The target is the bacterial protein-export chaperone SecB.

Target sequence: MSIEQQDSPIFSIQKIYIKDISFENPNAPEIFTSAASQPKIEMNLGVTNRQLDEENWEVALKISVLARESESERVLFEIEVEQAGIFYIKNIPVEHIAPVLAVECPAIIFPYTRQIVSQLTVDGGFMPLLLEPFSFGAAYENSLKQQQAQQPLN

Starting minibinder sequence: RRSPRELLRALLAGDYEEAEEIREELEEAGEEESVELSIELEITIDEDGNITVELEINIIFEQ

Here is the predicted structure of the unmutated complex.
Amino acid sequence: MSIEQQDSPIFSIQKIYIKDISFENPNAPEIFTSAASQPKIEMNLGVTNRQLDEENWEVALKISVLARESESERVLFEIEVEQAGIFYIKNIPVEHIAPVLAVECPAIIFPYTRQIVSQLTVDGGFMPLLLEPFSFGAAYENSLKQQQAQQPLN
Amino acid sequence: RRSPRELLRALLAGDYEEAEEIREELEEAGEEESVELSIELEITIDEDGNITVELEINIIFEQ
Repeated sequence: MSIEQQDSPIFSIQKIYIKDISFENPNAPEIFTSAASQPKIEMNLGVTNRQLDEENWEVALKISVLARESESERVLFEIEVEQAGIFYIKNIPVEHIAPVLAVECPAIIFPYTRQIVSQLTVDGGFMPLLLEPFSFGAAYENSLKQQQAQQPLN
Repeated sequence: RRSPRELLRALLAGDYEEAEEIREELEEAGEEESVELSIELEITIDEDGNITVELEINIIFEQ
């Protein structure tokens, strides 16, 4: 970035919005009278993008959460949230676009999504599910290392 | 005492050496199932030069 005689890089948030949100509590009210067991949580995070025009990108973060009782495997709740942002990106070298879309953008969106998930569990009558801080940078770097291990360079 | 929650936190933060230490301590203590984490990244460039990035993260944990 330093000396590239280019115009300065520009990165700004244009909008953040929910594309889809669902909460299911399929075993209410009976689930609330059962002896509590430790829950098993299955969570999937997906990050995707779509270029809208020369400078504008939609980046979407989709979170799916399935919580079950460990012994019975009865469903406590299911959550799906797809939250997105429109990001203006200009004067950024092409080799840096992928990490911006995979790291910077979802890191900006994730706190909004974390709050929605927590609120949904509380509104559903459960203890809040507090998503731990997540490093998209570490996830990106780790995945690159795994790809290199599978396809070694010559 | 270390816990599965601490293991999850370390993994999500990318503190892999700490995560391995915690995993070993949980195993020595005979603790229940540990955290599972998988990360998949796909970067593609279409014929118009458009970049598509897909990052998928799967996490399973129990207490």

All structures here are computed, so every effect on binding is a prediction rather than a measurement.

## Candidate 1: Leu12 and Ile51

The binder gets arginine in place of Leu12, in its first helix, and glutamate in place of Ile51, on its second strand. Predicted affinity falls sharply. Originally, Leu12 rests against SecB's Glu132 and Phe134, and Ile51 against SecB's Ile97. Charges probably suit these largely nonpolar contacts poorly, but the new complex cannot be modeled reliably enough to tell. The starting design remains the baseline.

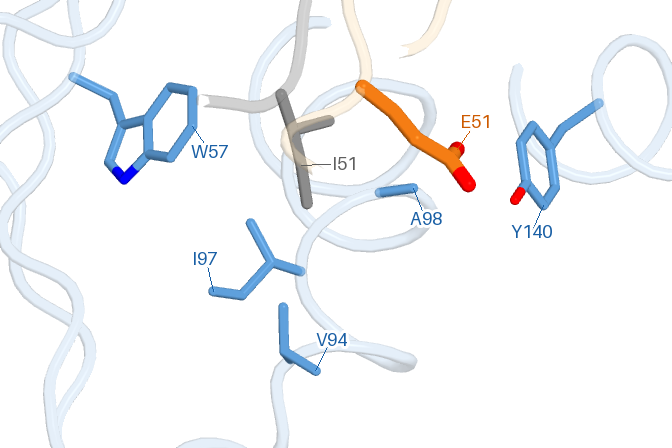
Glutamate in place of Ile51 near SecB's Val94, Ile97 and Ala98, with the old side chain gray, the new one orange and target residues blue. In every panel, a dashed line is a polar contact in that particular model; the description keeps to bonds found in a majority of the models.

## Candidate 2: Leu12 and Phe61

With methionine in place of Leu12 and tyrosine in place of Phe61, on the second strand, predicted affinity rises substantially. Methionine keeps leucine's contacts, including a backbone hydrogen bond to SecB's Ser135, and also reaches the target's Met43. Tyrosine meets SecB's Ile41 just as phenylalanine does. Elsewhere, binder Tyr16 and Ile57 gain packing against the target's Ala138 and Phe136, respectively.

Methionine's flexible, nonpolar reach is a plausible explanation, though neither substitution is tested alone. Both enter the baseline.

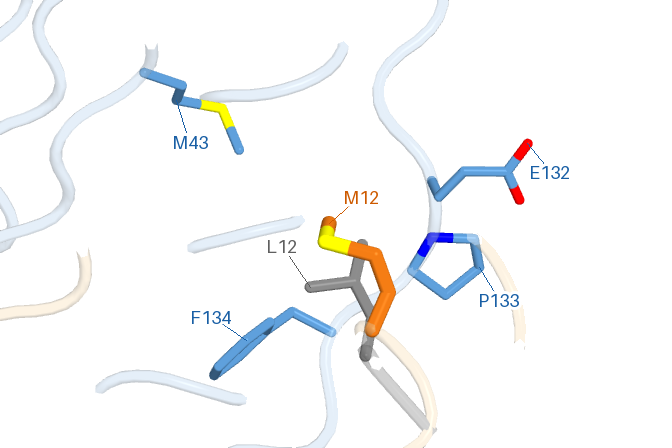
Methionine in place of Leu12, beside SecB's Met43, Glu132 and Phe134.

## Candidate 3: Thr52, Glu56 and Asn58

The second strand takes serine in place of Thr52, leucine in place of Glu56 and threonine in place of Asn58. Predicted affinity holds steady, so the baseline stays. Position 56 gives up a hydrogen bond to SecB's Asn44 while position 58 gains one, perhaps an even trade. Either residue at 52 only brushes the target's Asn49.

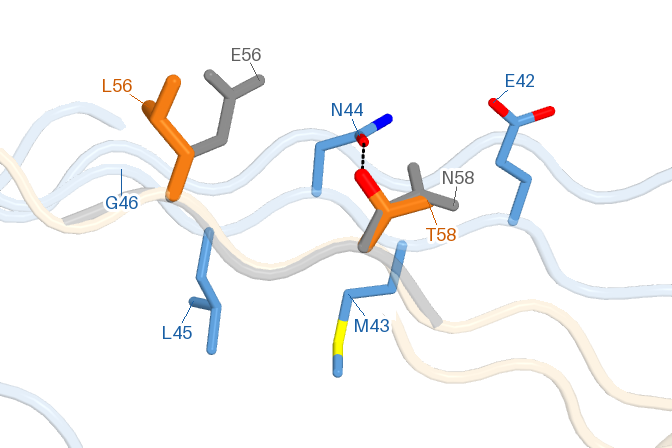
Leucine in place of Glu56 and threonine in place of Asn58, along SecB's Glu42 to Gly46.

## Candidate 4: Ile59 and Ile60

Histidine in place of Ile59 and alanine in place of Ile60, on the same strand, make predicted affinity fall steeply. Histidine retains the backbone pairing and packing with SecB's Met43, but its polar ring may be a poor partner for that greasy side chain. Alanine still meets the target's Glu42 but loses its Lys40. Farther away, the salt bridge from binder Arg5 to SecB's Glu132 disappears.

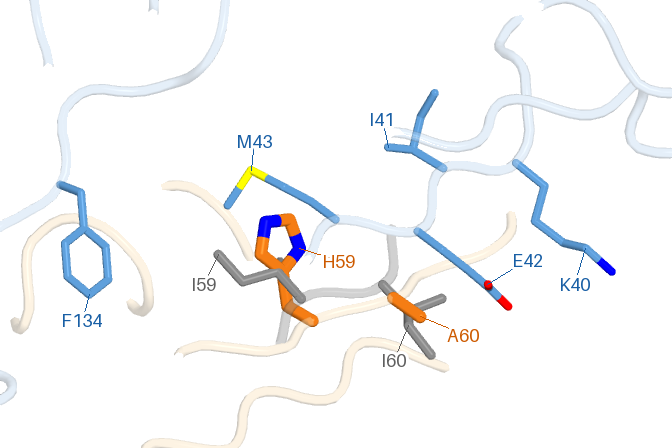
Histidine in place of Ile59 and alanine in place of Ile60, with SecB's Lys40, Glu42 and Met43.

## Candidate 5: Leu37, Ile60 and Gln63

This candidate has methionine in place of Leu37 on the first strand, threonine in place of Ile60, and leucine in place of Gln63 at the tail. Predicted affinity rises, and all three join the baseline.

The contacts offer little explanation. Methionine grazes SecB's Phe134 and Leu153, where leucine has no lasting contact. Threonine sits more loosely against the target's Lys40 and Glu42, and position 63 loses its backbone hydrogen bond to the target's Pro39.

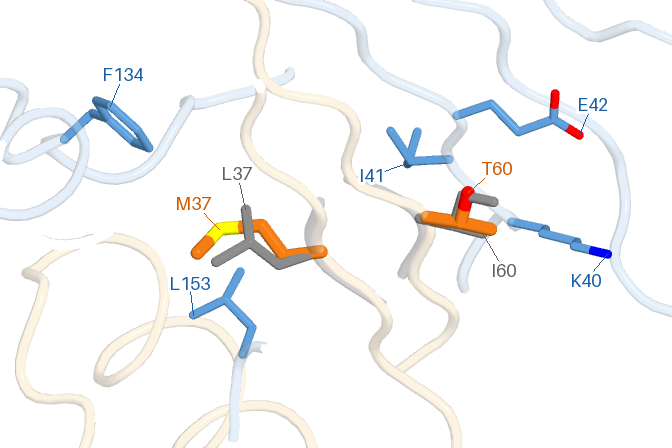
Threonine in place of Ile60 and methionine in place of Leu37, with SecB's Lys40, Glu42, Phe134 and Leu153.

## Candidate 6: Ile45 and Glu62

Valine in place of Ile45, on the first strand, and glutamine in place of Glu62, in the tail, leave predicted affinity about level. Position 45 stays off the interface. Glutamine keeps the hydrogen bond to SecB's Ser70, adds one to its Gln38 backbone and leans on its Lys40, without evident benefit. Neither substitution is kept.

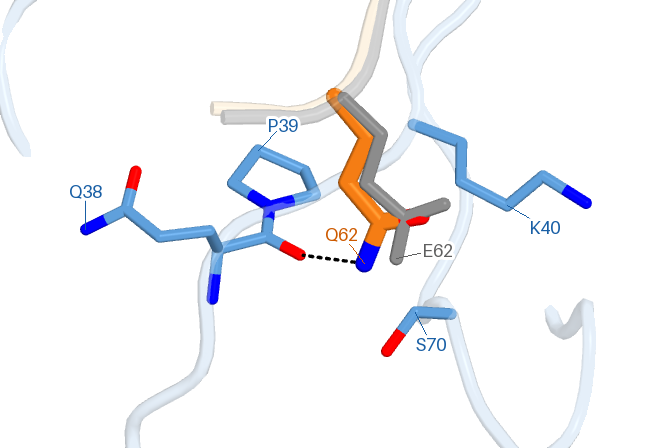
Glutamine in place of Glu62, among SecB's Gln38, Lys40 and Ser70.

## Candidate 7: Leu8, Arg9 and Leu63

The first helix takes alanine in place of Leu8 and leucine in place of Arg9, and the tail takes glycine in place of Leu63. The result is a large fall in predicted affinity. In the baseline, both helix residues press against SecB's Glu132. Alanine no longer reaches it, and leucine touches it but cannot form arginine's salt bridge. These losses, along with binder Glu62's bond to SecB's Ser70, probably outweigh the backbone bond glycine restores to the target's Pro39.

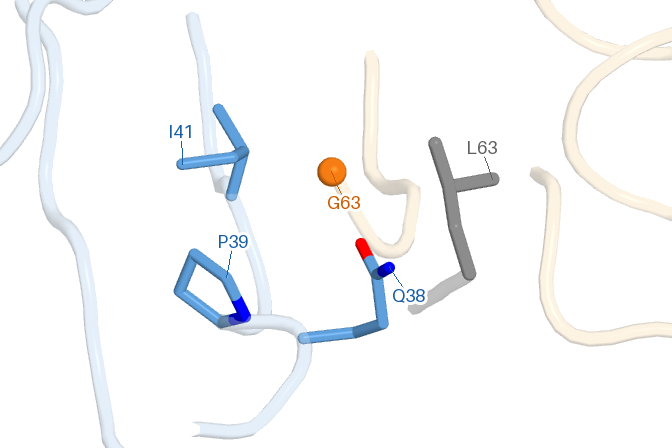
Glycine in place of Leu63 near SecB's Gln38, Pro39 and Ile41, with the old binder overlaid on the new pose.

## Candidate 8: Ala13, Ile39 and Val53

Next come glutamine in place of Ala13 in the first helix and, on the strands, asparagine in place of Ile39 and tyrosine in place of Val53. Predicted affinity falls far below the baseline's.

Valine nestles among SecB's Ala98, Leu101 and Ala102. Tyrosine lies against the target's Val47 and Ala102 instead, and binder Ile43 loses SecB's Ala98 and Tyr140, suggesting that the ring is too bulky. Position 39 swaps nonpolar packing for a hydrogen bond to SecB's Ser143, and glutamine bonds to the backbone of SecB's Pro133, apparently without making up the difference.

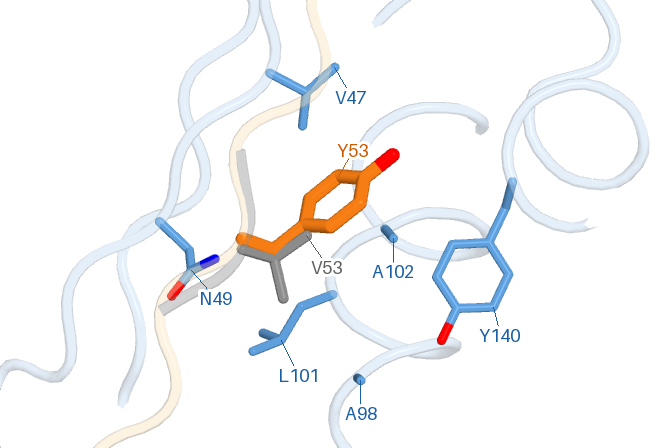
Tyrosine in place of Val53, with SecB's Val47, Ala98, Leu101 and Ala102.

## Candidate 9: Leu41, Glu42 and Asn58

With threonine in place of both Leu41 and Glu42 on the first strand, and serine in place of Asn58, predicted affinity falls. Leucine spans SecB's Tyr140, Ser143 and Leu144. The smaller threonine keeps the first and hydrogen-bonds to the second but misses the third, while binder Val53 loses the target's Leu101 and Ala102. Thinner hydrophobic packing seems the likely cause, since position 42 hardly engages and serine preserves the bond to SecB's Asn44.

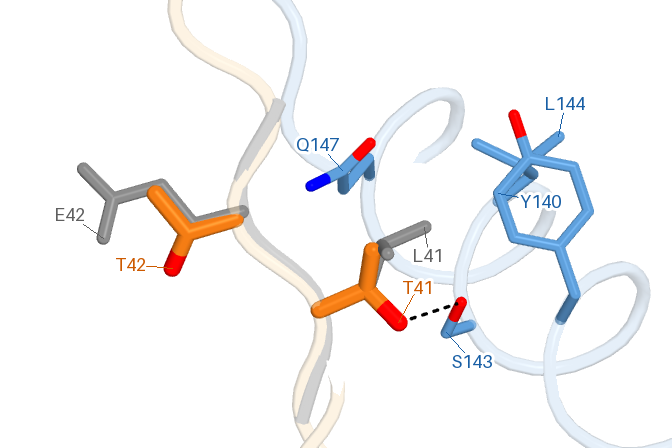
Threonine in place of Leu41 and Glu42, beside SecB's Tyr140, Ser143, Leu144 and Gln147.

## Candidate 10: Glu6 and Glu20

The helices receive aspartate in place of Glu6 and alanine in place of Glu20. Predicted affinity barely moves, and the baseline stands. Position 6 has no stable target partner either way, and alanine gives up only a glancing touch on SecB's Asn154.

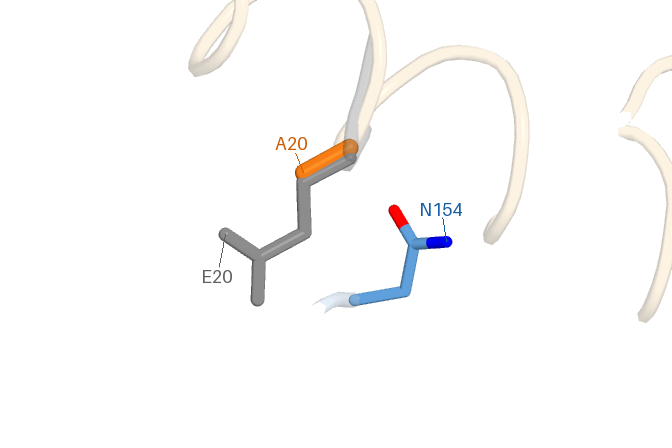
Alanine in place of Glu20, near SecB's Asn154.

## Candidate 11: Asp15, Glu24 and Glu62

Glutamate in place of Asp15, with glutamine in place of both Glu24 and Glu62, makes little difference to predicted affinity. Positions 15, in a loop, and 24, in the second helix, do not engage SecB. Position 62 exchanges its bond to the target's Ser70 for packing against the target's Lys40. Nothing carries forward.

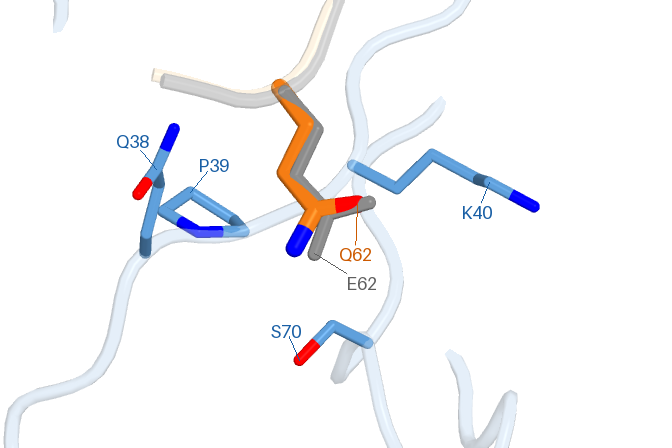
Glutamine in place of Glu62, with SecB's Lys40 and Ser70.

## Candidate 12: Ala13, Arg23 and Val53

Here the binder has tryptophan in place of Ala13, serine in place of Arg23 in the second helix, and tyrosine in place of Val53. Predicted affinity falls heavily. Tryptophan gains a hydrogen bond to SecB's Glu132, while serine loses arginine's bond to the backbone of SecB's Asn154. Of valine's packing partners on the target, tyrosine keeps only Ala98. Binder Ile43 again loses its packing, as in candidate 8, which strengthens the case for crowding at position 53 without isolating it.

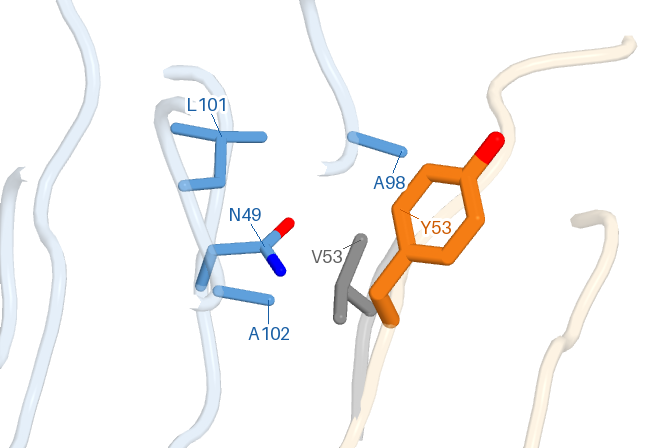
Tyrosine in place of Val53, near SecB's Asn49, Ala98, Leu101 and Ala102.

## Candidate 13: Arg9, Glu56 and Ile59

Glutamine in place of Arg9, proline in place of Glu56 and valine in place of Ile59 bring a sharp fall in predicted affinity. The salt bridge to SecB's Glu132 goes, as do the hydrogen bonds from binder positions 56 and 58 to SecB's Asn44. Leucine is tolerated at 56 in candidate 3, so any harm from proline may come from its constrained backbone distorting the strand. Valine keeps isoleucine's contacts with the target's Met43.

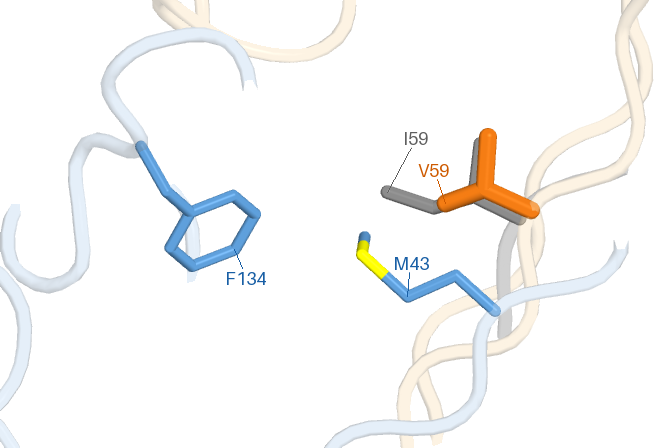
Valine in place of Ile59, beside SecB's Met43 and Phe134.

## Candidate 14: Glu21 and Glu62

With arginine in place of Glu21 and glutamine in place of Glu62, predicted affinity is essentially unchanged, and the baseline stays. The charge reversal lies in the second helix, off the interface. Glutamine only skims SecB here, so the lost bond to the target's Ser70 appears dispensable.

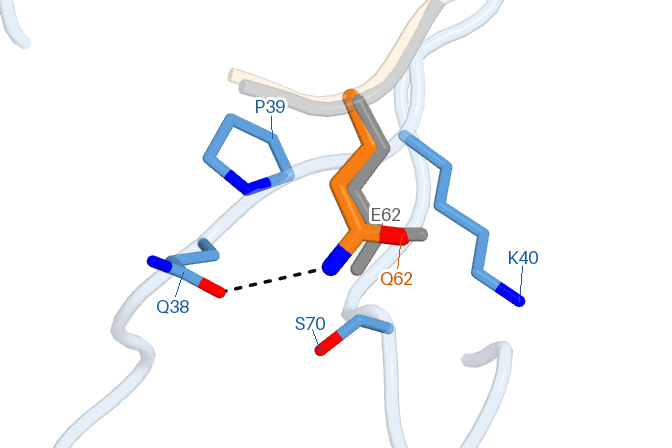
Glutamine in place of Glu62, near SecB's Gln38, Pro39, Lys40 and Ser70.

## Candidate 15: Glu54 and Glu62

This candidate pairs threonine in place of Glu54, on the second strand, with glutamine in place of Glu62. Predicted affinity stays level, and neither is adopted. Both residues at 54 touch SecB's Val47 and Thr48 only lightly, which may explain the tolerance. Glutamine adds contact with the target's Lys40, while binder Val53 loses the target's Ala102.

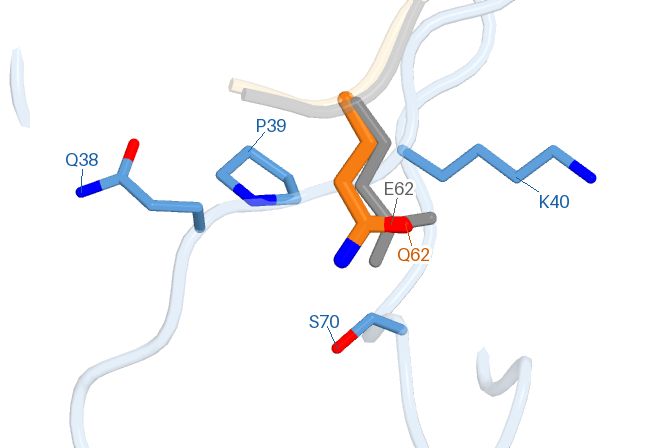
Glutamine in place of Glu62, alongside SecB's Lys40 and Ser70.

## Candidate 16: Thr44 and Glu62

Glutamate in place of Thr44, on the first strand, accompanies glutamine in place of Glu62. There is no real shift in predicted affinity, so the baseline holds. Position 44 finds no lasting target partner, and position 62 trades its hydrogen bond to SecB's Ser70 for one to the target's Gln38 backbone.

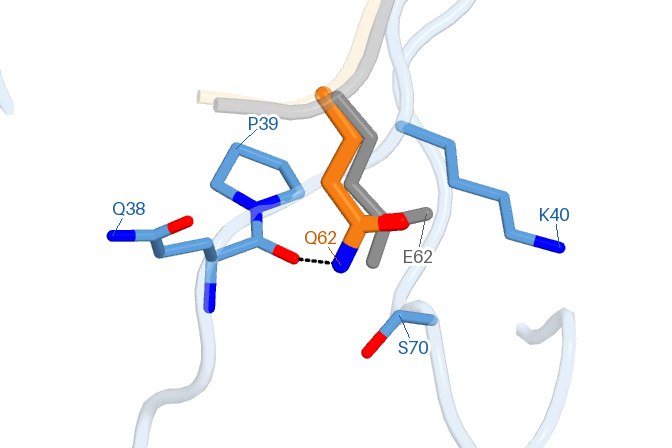
Glutamine in place of Glu62, with SecB's Gln38 and Ser70.

## Candidate 17: Glu20, Glu33 and Glu62

The substitutions are alanine in place of Glu20, proline in place of Glu33 and glutamine in place of Glu62. Predicted affinity remains about the same, and none is retained. Neither alanine nor proline engages SecB, and a loop probably accommodates this proline more easily than a strand would. Glutamine's added contacts with the target's Gln38 and Lys40 bring no clear gain.

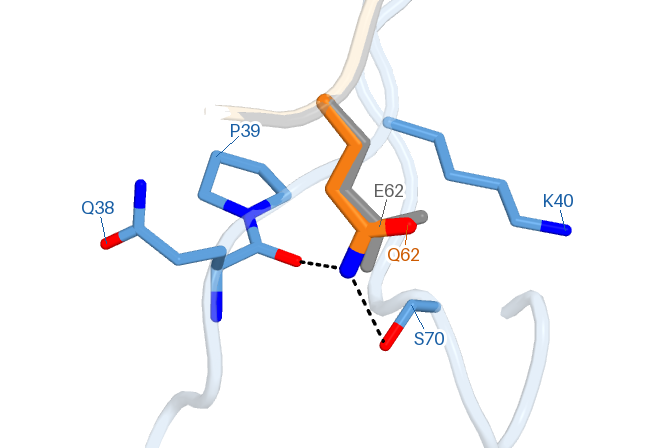
Glutamine in place of Glu62, beside SecB's Gln38, Lys40 and Ser70.

## Candidate 18: Glu20, Glu24 and Glu62

Alanine in place of Glu20, plus glutamine in place of both Glu24 and Glu62, leaves predicted affinity flat. The two helix positions have little target contact to lose. Position 62 picks up packing against SecB's Lys40, while binder Tyr16 loses a hydrogen bond to the target's Ala139 backbone. The baseline is unchanged.

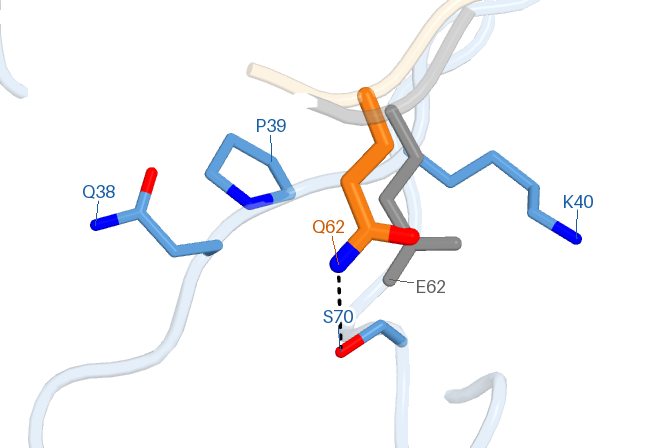
Glutamine in place of Glu62, close to SecB's Lys40 and Ser70.

## What SecB wants from a binder

Candidate 5 is the best design overall, with predicted affinity far above the starting design's. It carries Met12 and Tyr61 from candidate 2, plus Met37, Thr60 and Leu63.

Final sequence: RRSPRELLRALMAGDYEEAEEIREELEEAGEEESVEMSIELEITIDEDGNITVELEINITYEL

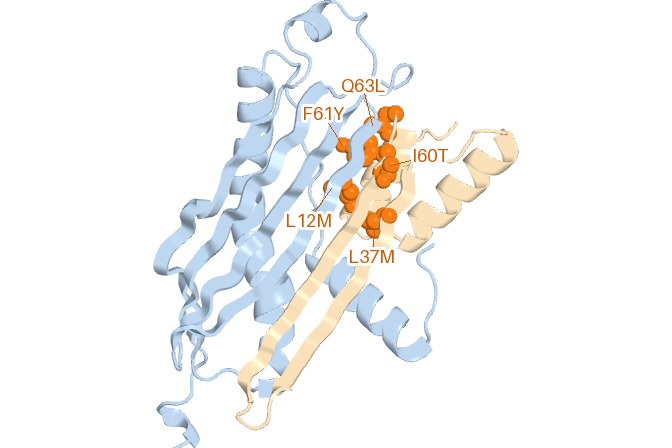
The whole final complex, with SecB pale blue, the binder pale orange and side chains that differ from the start as orange spheres.

The predictions favor a binder strand whose positions 55, 57, 59 and 61 pair backbone to backbone with SecB's Val47, Leu45, Met43 and Ile41, covering them with hydrophobic or aromatic side chains. Against the target's helices, they favor aliphatic residues at binder positions 39, 41, 43 and 51, and a compact valine at 53. In the binder's first helix, the preferred combination is Leu8 and a positively charged Arg9 against SecB's Glu132, with a flexible, nonpolar methionine at 12.

The features to avoid are inferred from combined substitutions: charge at 12 or 51, a bulky ring at 53, polar residues at 39, 41 or 59, proline in the pairing strand, and loss of the Arg9 salt bridge. Changes off the interface and extra contacts at position 62 do little for predicted affinity.